Nanobody variants against phosphotransferase system cellobiose-specific component IIB

The target was the phosphotransferase system cellobiose-specific component IIB from Lactobacillaceae.

Target sequence: MVEKKNVLLVDAAGMSISLLAKKMDDYAEMNKLPYSVEGAADSVGLDKASKTEPRVILVAPQVRYLVNKYQKAYDNKIPVGLIDMVAYGMMDAGRVLKQVEALDK

Starting nanobody, numbered sequentially rather than by an antibody scheme: QVQLVESGGGVVQPGRSLRLSCAASGFTLILFLMGWYRQAPGKQRELVAYIRNADGTTRYADSVKGRFTISRDNSKNTMYLQMNSLKPEDTAVYYCARALIRDRDWDYWGQGTQVTVSS

Structure prediction before any mutation:
Amino acid sequence: MVEKKNVLLVDAAGMSISLLAKKMDDYAEMNKLPYSVEGAADSVGLDKASKTEPRVILVAPQVRYLVNKYQKAYDNKIPVGLIDMVAYGMMDAGRVLKQVEALDK
Amino acid sequence: QVQLVESGGGVVQPGRSLRLSCAASGFTLILFLMGWYRQAPGKQRELVAYIRNADGTTRYADSVKGRFTISRDNSKNTMYLQMNSLKPEDTAVYYCARALIRDRDWDYWGQGTQVTVSS
Repeated sequence: MVEKKNVLLVDAAGMSISLLAKKMDDYAEMNKLPYSVEGAADSVGLDKASKTEPRVILVAPQVRYLVNKYQKAYDNKIPVGLIDMVAYGMMDAGRVLKQVEALDK
Repeated sequence: QVQLVESGGGVVQPGRSLRLSCAASGFTLILFLMGWYRQAPGKQRELVAYIRNADGTTRYADSVKGRFTISRDNSKNTMYLQMNSLKPEDTAVYYCARALIRDRDWDYWGQGTQVTVSS
């Protein structure tokens, strides 16, 4: 069975991060990358993670303090990184997916 | 520090029930595949049940199906095994264990709790 690699994006609120996630999901599909991307507000981030089982978590740059929260929740078993500030502001799906690929080793 | 601590074992008569608890600390239980294993004297450790949050899947060994129920309480970061209609062949040390789901690599185990079913 071919398994897609789930990516979770987390921000303080869900609207902007969900838009970025959708753009990344569309970009991955168009470019045949093996990623599925979802966004969540931190208030439901761990619940969402439990249901999506992400390979990589990226945190919005404005909430960088959440990197430690998600690292600890997973006992450092999955990579957690920060979304590039410029890429987030530009909603640059390809750029953020390159960040995902660099963490997915 | 990851810890799994089992409790609730004991000596009971056949046909009775016990509920085992596995208290998790140092990680968030619902993010992982969680399971119960048992080991009878002189035998290999065998899977009893596991639970996965994402798709709600629970799985049971054939020998316990219909008698045992695995569950969890996320607010207490604790997993449970309800064991009904206990039989002498259920006598074993019961262990809880955790794995990262995609690898099914059981990387932490509890110390075990003894269950003895005898007259």

None of these binders was made or assayed; all structures and binding effects were predicted.

Swapped into the starting nanobody, the initial working design, L31->I impaired predicted binding. In CDR1, L31 had nestled against the target's helical residues A49, S50, A73 and Y74, whereas the mutant could not be placed reliably. Isoleucine is similarly hydrophobic but branches nearer the backbone, so shape probably mattered.

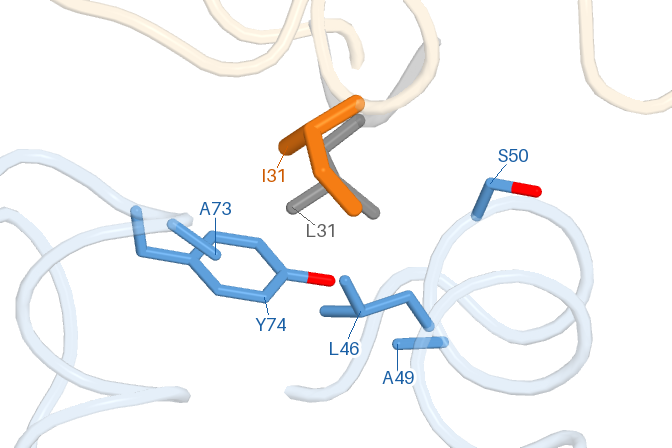
L31->I near target L46, A49, S50, A73 and Y74, with the old side chain gray, the new one orange and target residues blue. Only one of the repeated predictions is pictured each time, with dashes for its possible hydrogen bonds; a bond that most other predictions lack is treated as absent in the text.

Relative to the working design, L31->F made the nanobody a far poorer predicted binder. No dependable pose emerged to show what became of leucine's contacts. A rigid aromatic ring may have been too bulky for the space between target S50 and Y74.

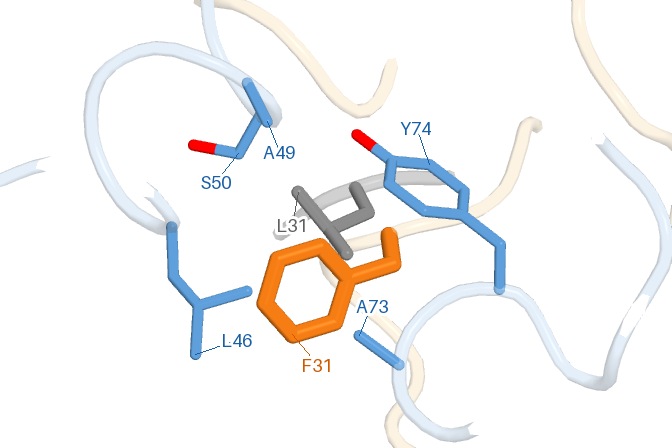
L31->F with target L46, A49, S50, A73 and Y74.

The computed consequence of F32->I was a large loss in complex formation. The ring of F32, also in CDR1, had rested against target Y74. The mutant's placement was uncertain, but a shorter, branched side chain plausibly could not reproduce that aromatic packing.

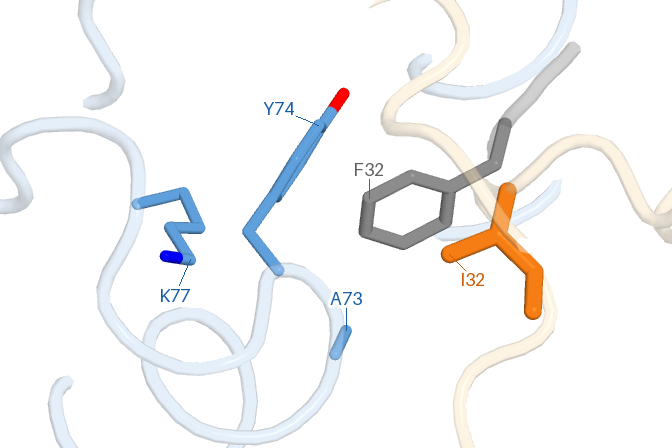
F32->I beside target A73, Y74 and K77.

Our calculations indicated that R52->N together with A54->N strongly disfavored complex formation. In CDR2, R52 had formed a salt bridge with target E53, and A54 had touched target K51 and E53. Neutral asparagine cannot keep that charge pairing, a possible cause, although the mutations were not separated and gave no trustworthy pose.

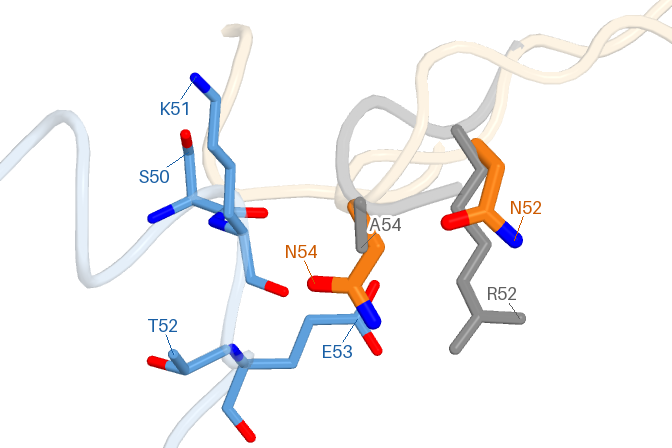
R52->N and A54->N laid onto the earlier design's pose, with target S50, K51, T52 and E53.

Introduced into the working design, F27->Y weakened modelled binding. F27 in CDR1 had no persistent target contact and the mutant had no clear pose, so the contacts did not explain the result. The added hydroxyl might have disturbed the loop's own packing.

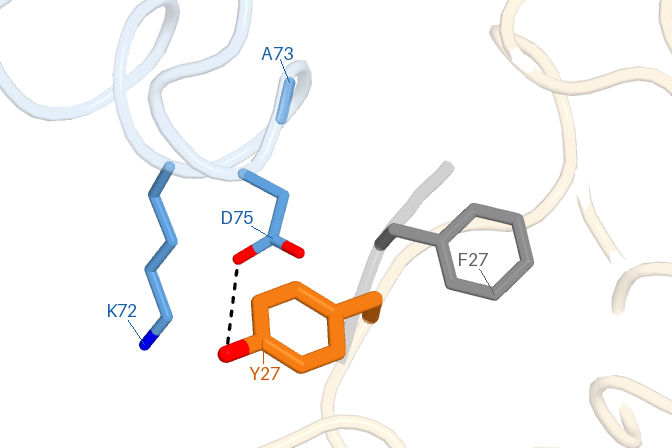
F27->Y with target K72, A73 and D75.

Compared with the working design, F32->S gave a poorer predicted binder. Serine is small and polar, offering little to replace the ring that had met target Y74. Without a reliable pose, it was unclear why this cost less than isoleucine had.

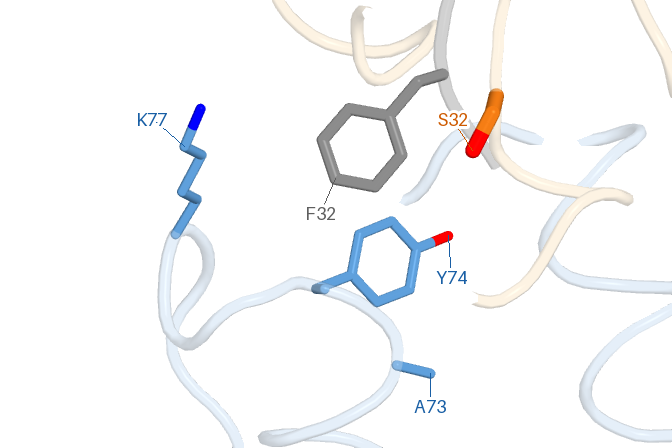
F32->S beside target A73, Y74 and K77.

For L31->F combined with R52->N, the computed result was a loss in binding. The pair altered the binder's hydrophobic contact with the target helices and removed the charge paired with target E53, leaving no convincing pose. The loss was milder than with L31->F alone, which the contacts did not explain.

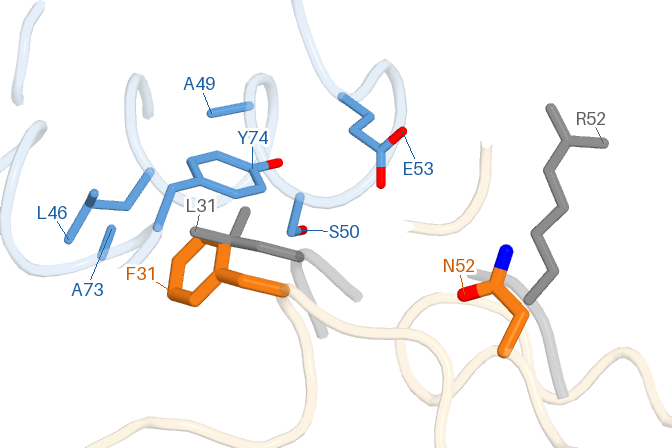
L31->F and R52->N with target L46, A49, S50, E53, A73 and Y74.

Our calculations indicated that I101->L favored complex formation, and it entered the working design. In CDR3, I101 had lain against target E53, which leucine only grazed. No added contact accounted for the gain; moving the branch away from the backbone may have suited the loop.

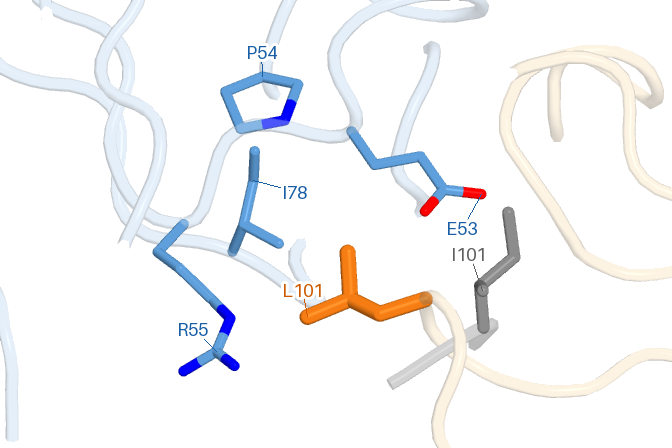
I101->L near target E53, P54, R55 and I78.

Swapped into the new working design, N53->S and A54->Y severely impaired predicted binding. Binder N53 had touched and hydrogen-bonded to target S50, while A54 had sat against target K51 and E53. Serine might have been too short or tyrosine too bulky, but the mutant's pose was unresolved and neither mutation could be blamed alone.

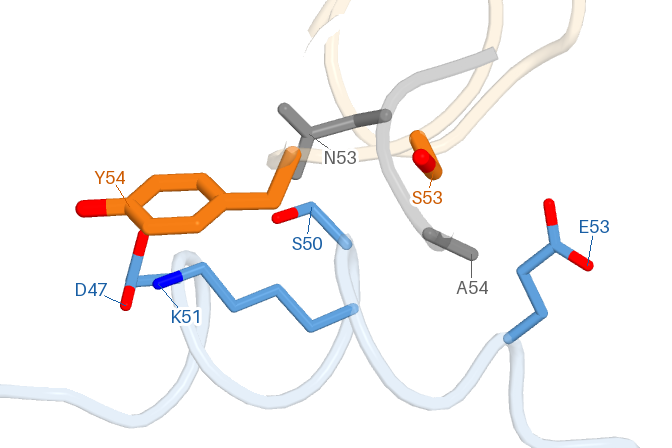
N53->S and A54->Y laid onto the earlier design's pose, with target D47, S50, K51 and E53.

Relative to the working design, L31->F with W106->Y made a much poorer predicted binder. W106 in CDR3 had made no lasting target contact, unlike L31, and the mutant could not be positioned with confidence. The result matched the earlier losses with phenylalanine at binder position 31, though W106->Y could also have contributed.

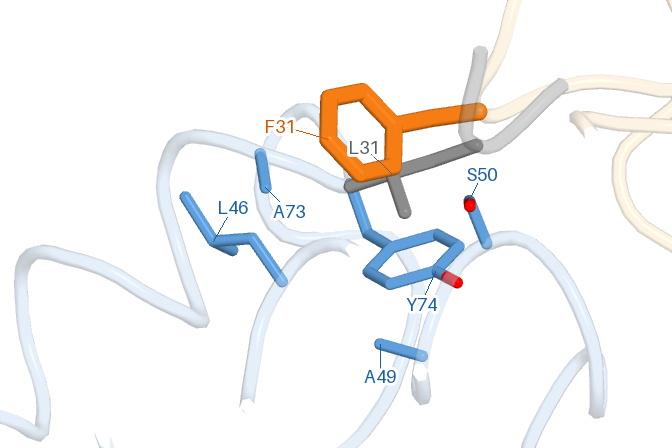
L31->F among target L46, A49, S50, A73 and Y74.

The modelled consequence of N53->L was a loss in complex formation. Leucine gave up asparagine's hydrogen bond and packing with target S50 and found no stable partner. Elsewhere, binder I30 reached target L46, and binder R52 hydrogen-bonded to the target S50 backbone. However, the binder lost packing from V2 to target D75 and from A54 to target E53, plus the backbone hydrogen bond from T28 to target A73. This suggested that the whole interface had shifted.

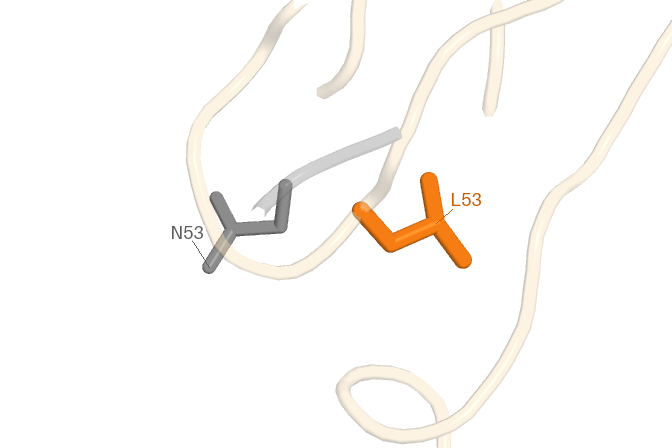
N53->L with the old binder laid onto the new pose and no target residue near enough to draw.

Our calculations indicated that A54->K favored binding, and it was carried forward. Lysine retained alanine's contacts with target K51 and E53, while binder L100 gained packing against target I78. The long, flexible side chain may have seated the binder better. Its positive charge could also complement target E53, although no salt bridge from lysine appeared.

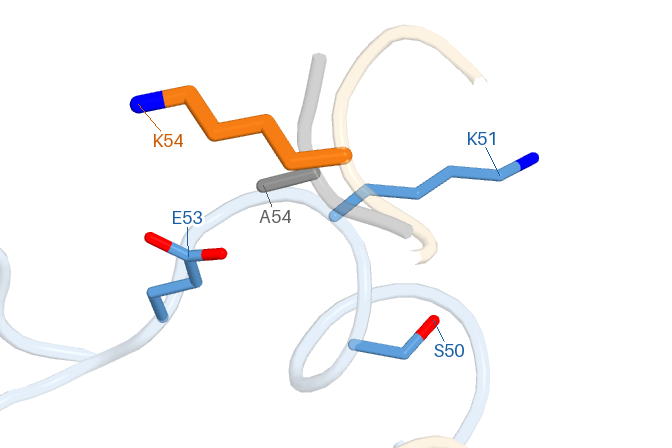
A54->K beside target S50, K51 and E53.

Introduced together, N53->V and L101->R boosted predicted binding, and both joined the working design. Valine lost the hydrogen bond to target S50 but, unlike leucine earlier, stayed in contact with it. Arginine kept the packing against target E53 and added hydrogen bonds to the target backbone at E53 and P54. Its guanidinium group suits backbone carbonyls, a plausible source of the gain, but neither mutation was assessed alone.

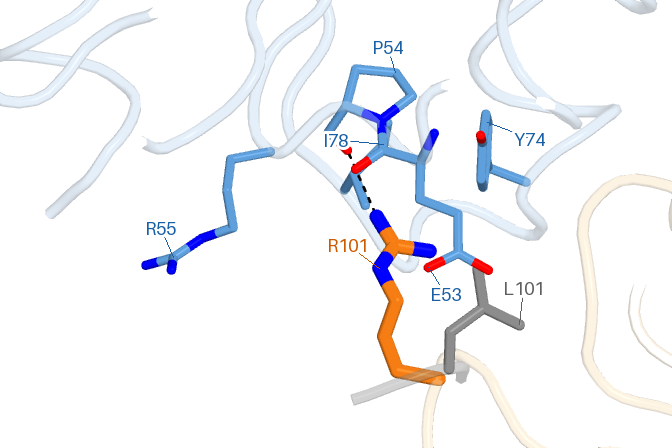
L101->R with target E53, P54, R55, Y74 and I78.

Against this working design, F32->D produced a far poorer predicted binder. F32 had by now been touching both target Y74 and K77, and the mutant had no credible pose. Any attraction between aspartate and that lysine apparently could not compensate for losing the ring.

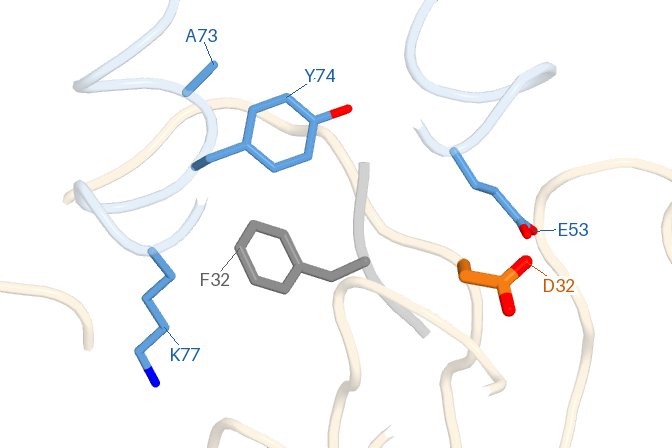
F32->D near target E53, A73, Y74 and K77.

For F32->M, the computed effect was a large loss in binding. Methionine kept the position hydrophobic, yet no well-defined complex emerged. Together with the other substitutions here, this suggested that target Y74 and K77 favored a flat aromatic surface over hydrophobicity alone.

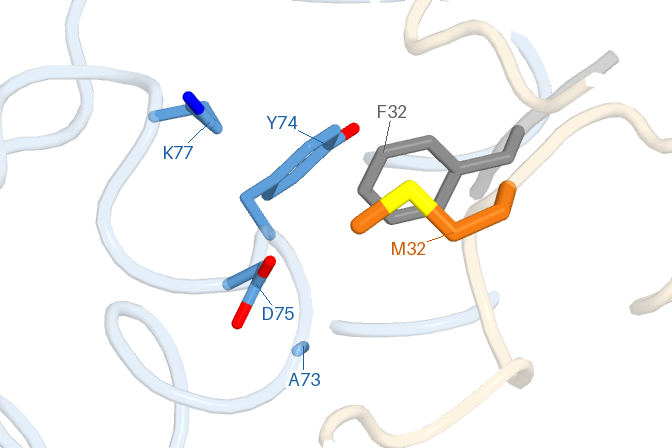
F32->M near target A73, Y74, D75 and K77.

Our calculations indicated that R101->G strongly disfavored complex formation. Glycine kept none of arginine's contacts with target E53 and P54. The binder also lost the R52 salt bridge to target E53 and the packing of K54 against target K51 and R98 against target D75. Removing the side chain and loosening CDR3 probably unsettled the neighboring contacts.

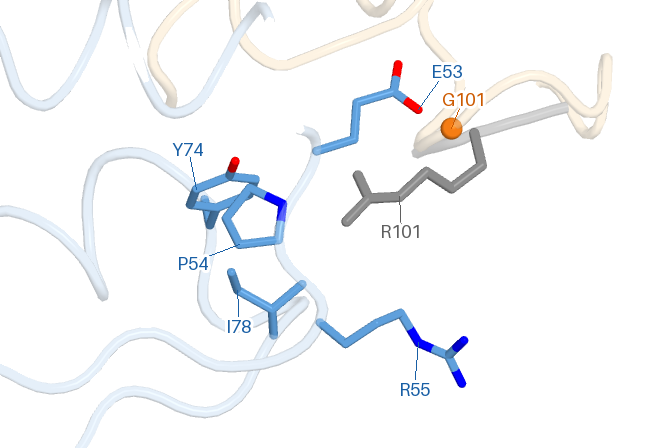
R101->G with target E53, P54, R55, Y74 and I78.

Swapped into the working design, G26->R and D107->Y greatly impaired predicted binding. G26 in CDR1 had only brushed target K72 and D75, whereas D107 in CDR3 had formed a salt bridge with target K77. Losing that charge pair or glycine's backbone freedom could have been responsible; the mutant's placement was uncertain and the effects were not separated.

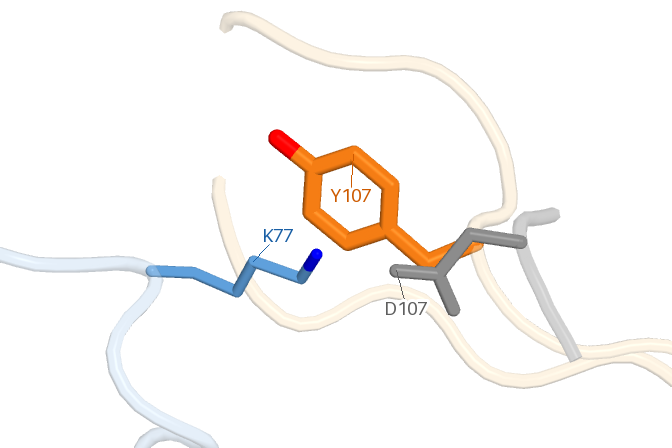
D107->Y beside target K77.

The best design overall carried N53->V, A54->K and I101->R, the last by way of leucine. It was predicted to bind far better than the start, with a confidently modelled interface.

Final sequence: QVQLVESGGGVVQPGRSLRLSCAASGFTLILFLMGWYRQAPGKQRELVAYIRVKDGTTRYADSVKGRFTISRDNSKNTMYLQMNSLKPEDTAVYYCARALRRDRDWDYWGQGTQVTVSS

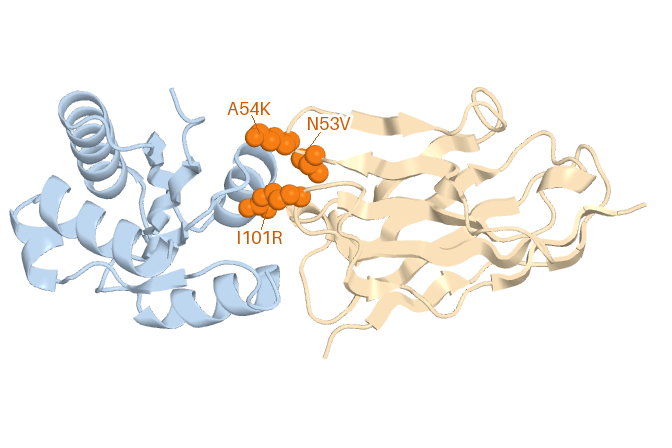
The whole final complex, with the target pale blue, the binder pale orange and side chains differing from the start as orange spheres.

Taken together, the predictions favored closely fitted hydrophobic side chains in CDR1: leucine at 31 against target L46, A49, S50, A73 and Y74, and phenylalanine at 32 against target Y74 and K77. Around them, binder T28 made a backbone hydrogen bond to target A73, I30 met target S50, and L100 lay against target Y74, K77 and I78. In CDR2, compact valine was accommodated at 53 and lysine was preferred to alanine at 54. The favored design also had a long hydrogen-bond donor, R101, reaching the backbone of target E53 and P54, and salt bridges from binder R52, R98 and D107 to target E53, D75 and K77, respectively.

The predictions argued against isoleucine or phenylalanine at binder position 31, nonaromatic residues at 32, tyrosine at 27, leucine at 53 and glycine at 101. They also favored keeping the charges of binder R52 and D107, although that evidence came only from combined mutations.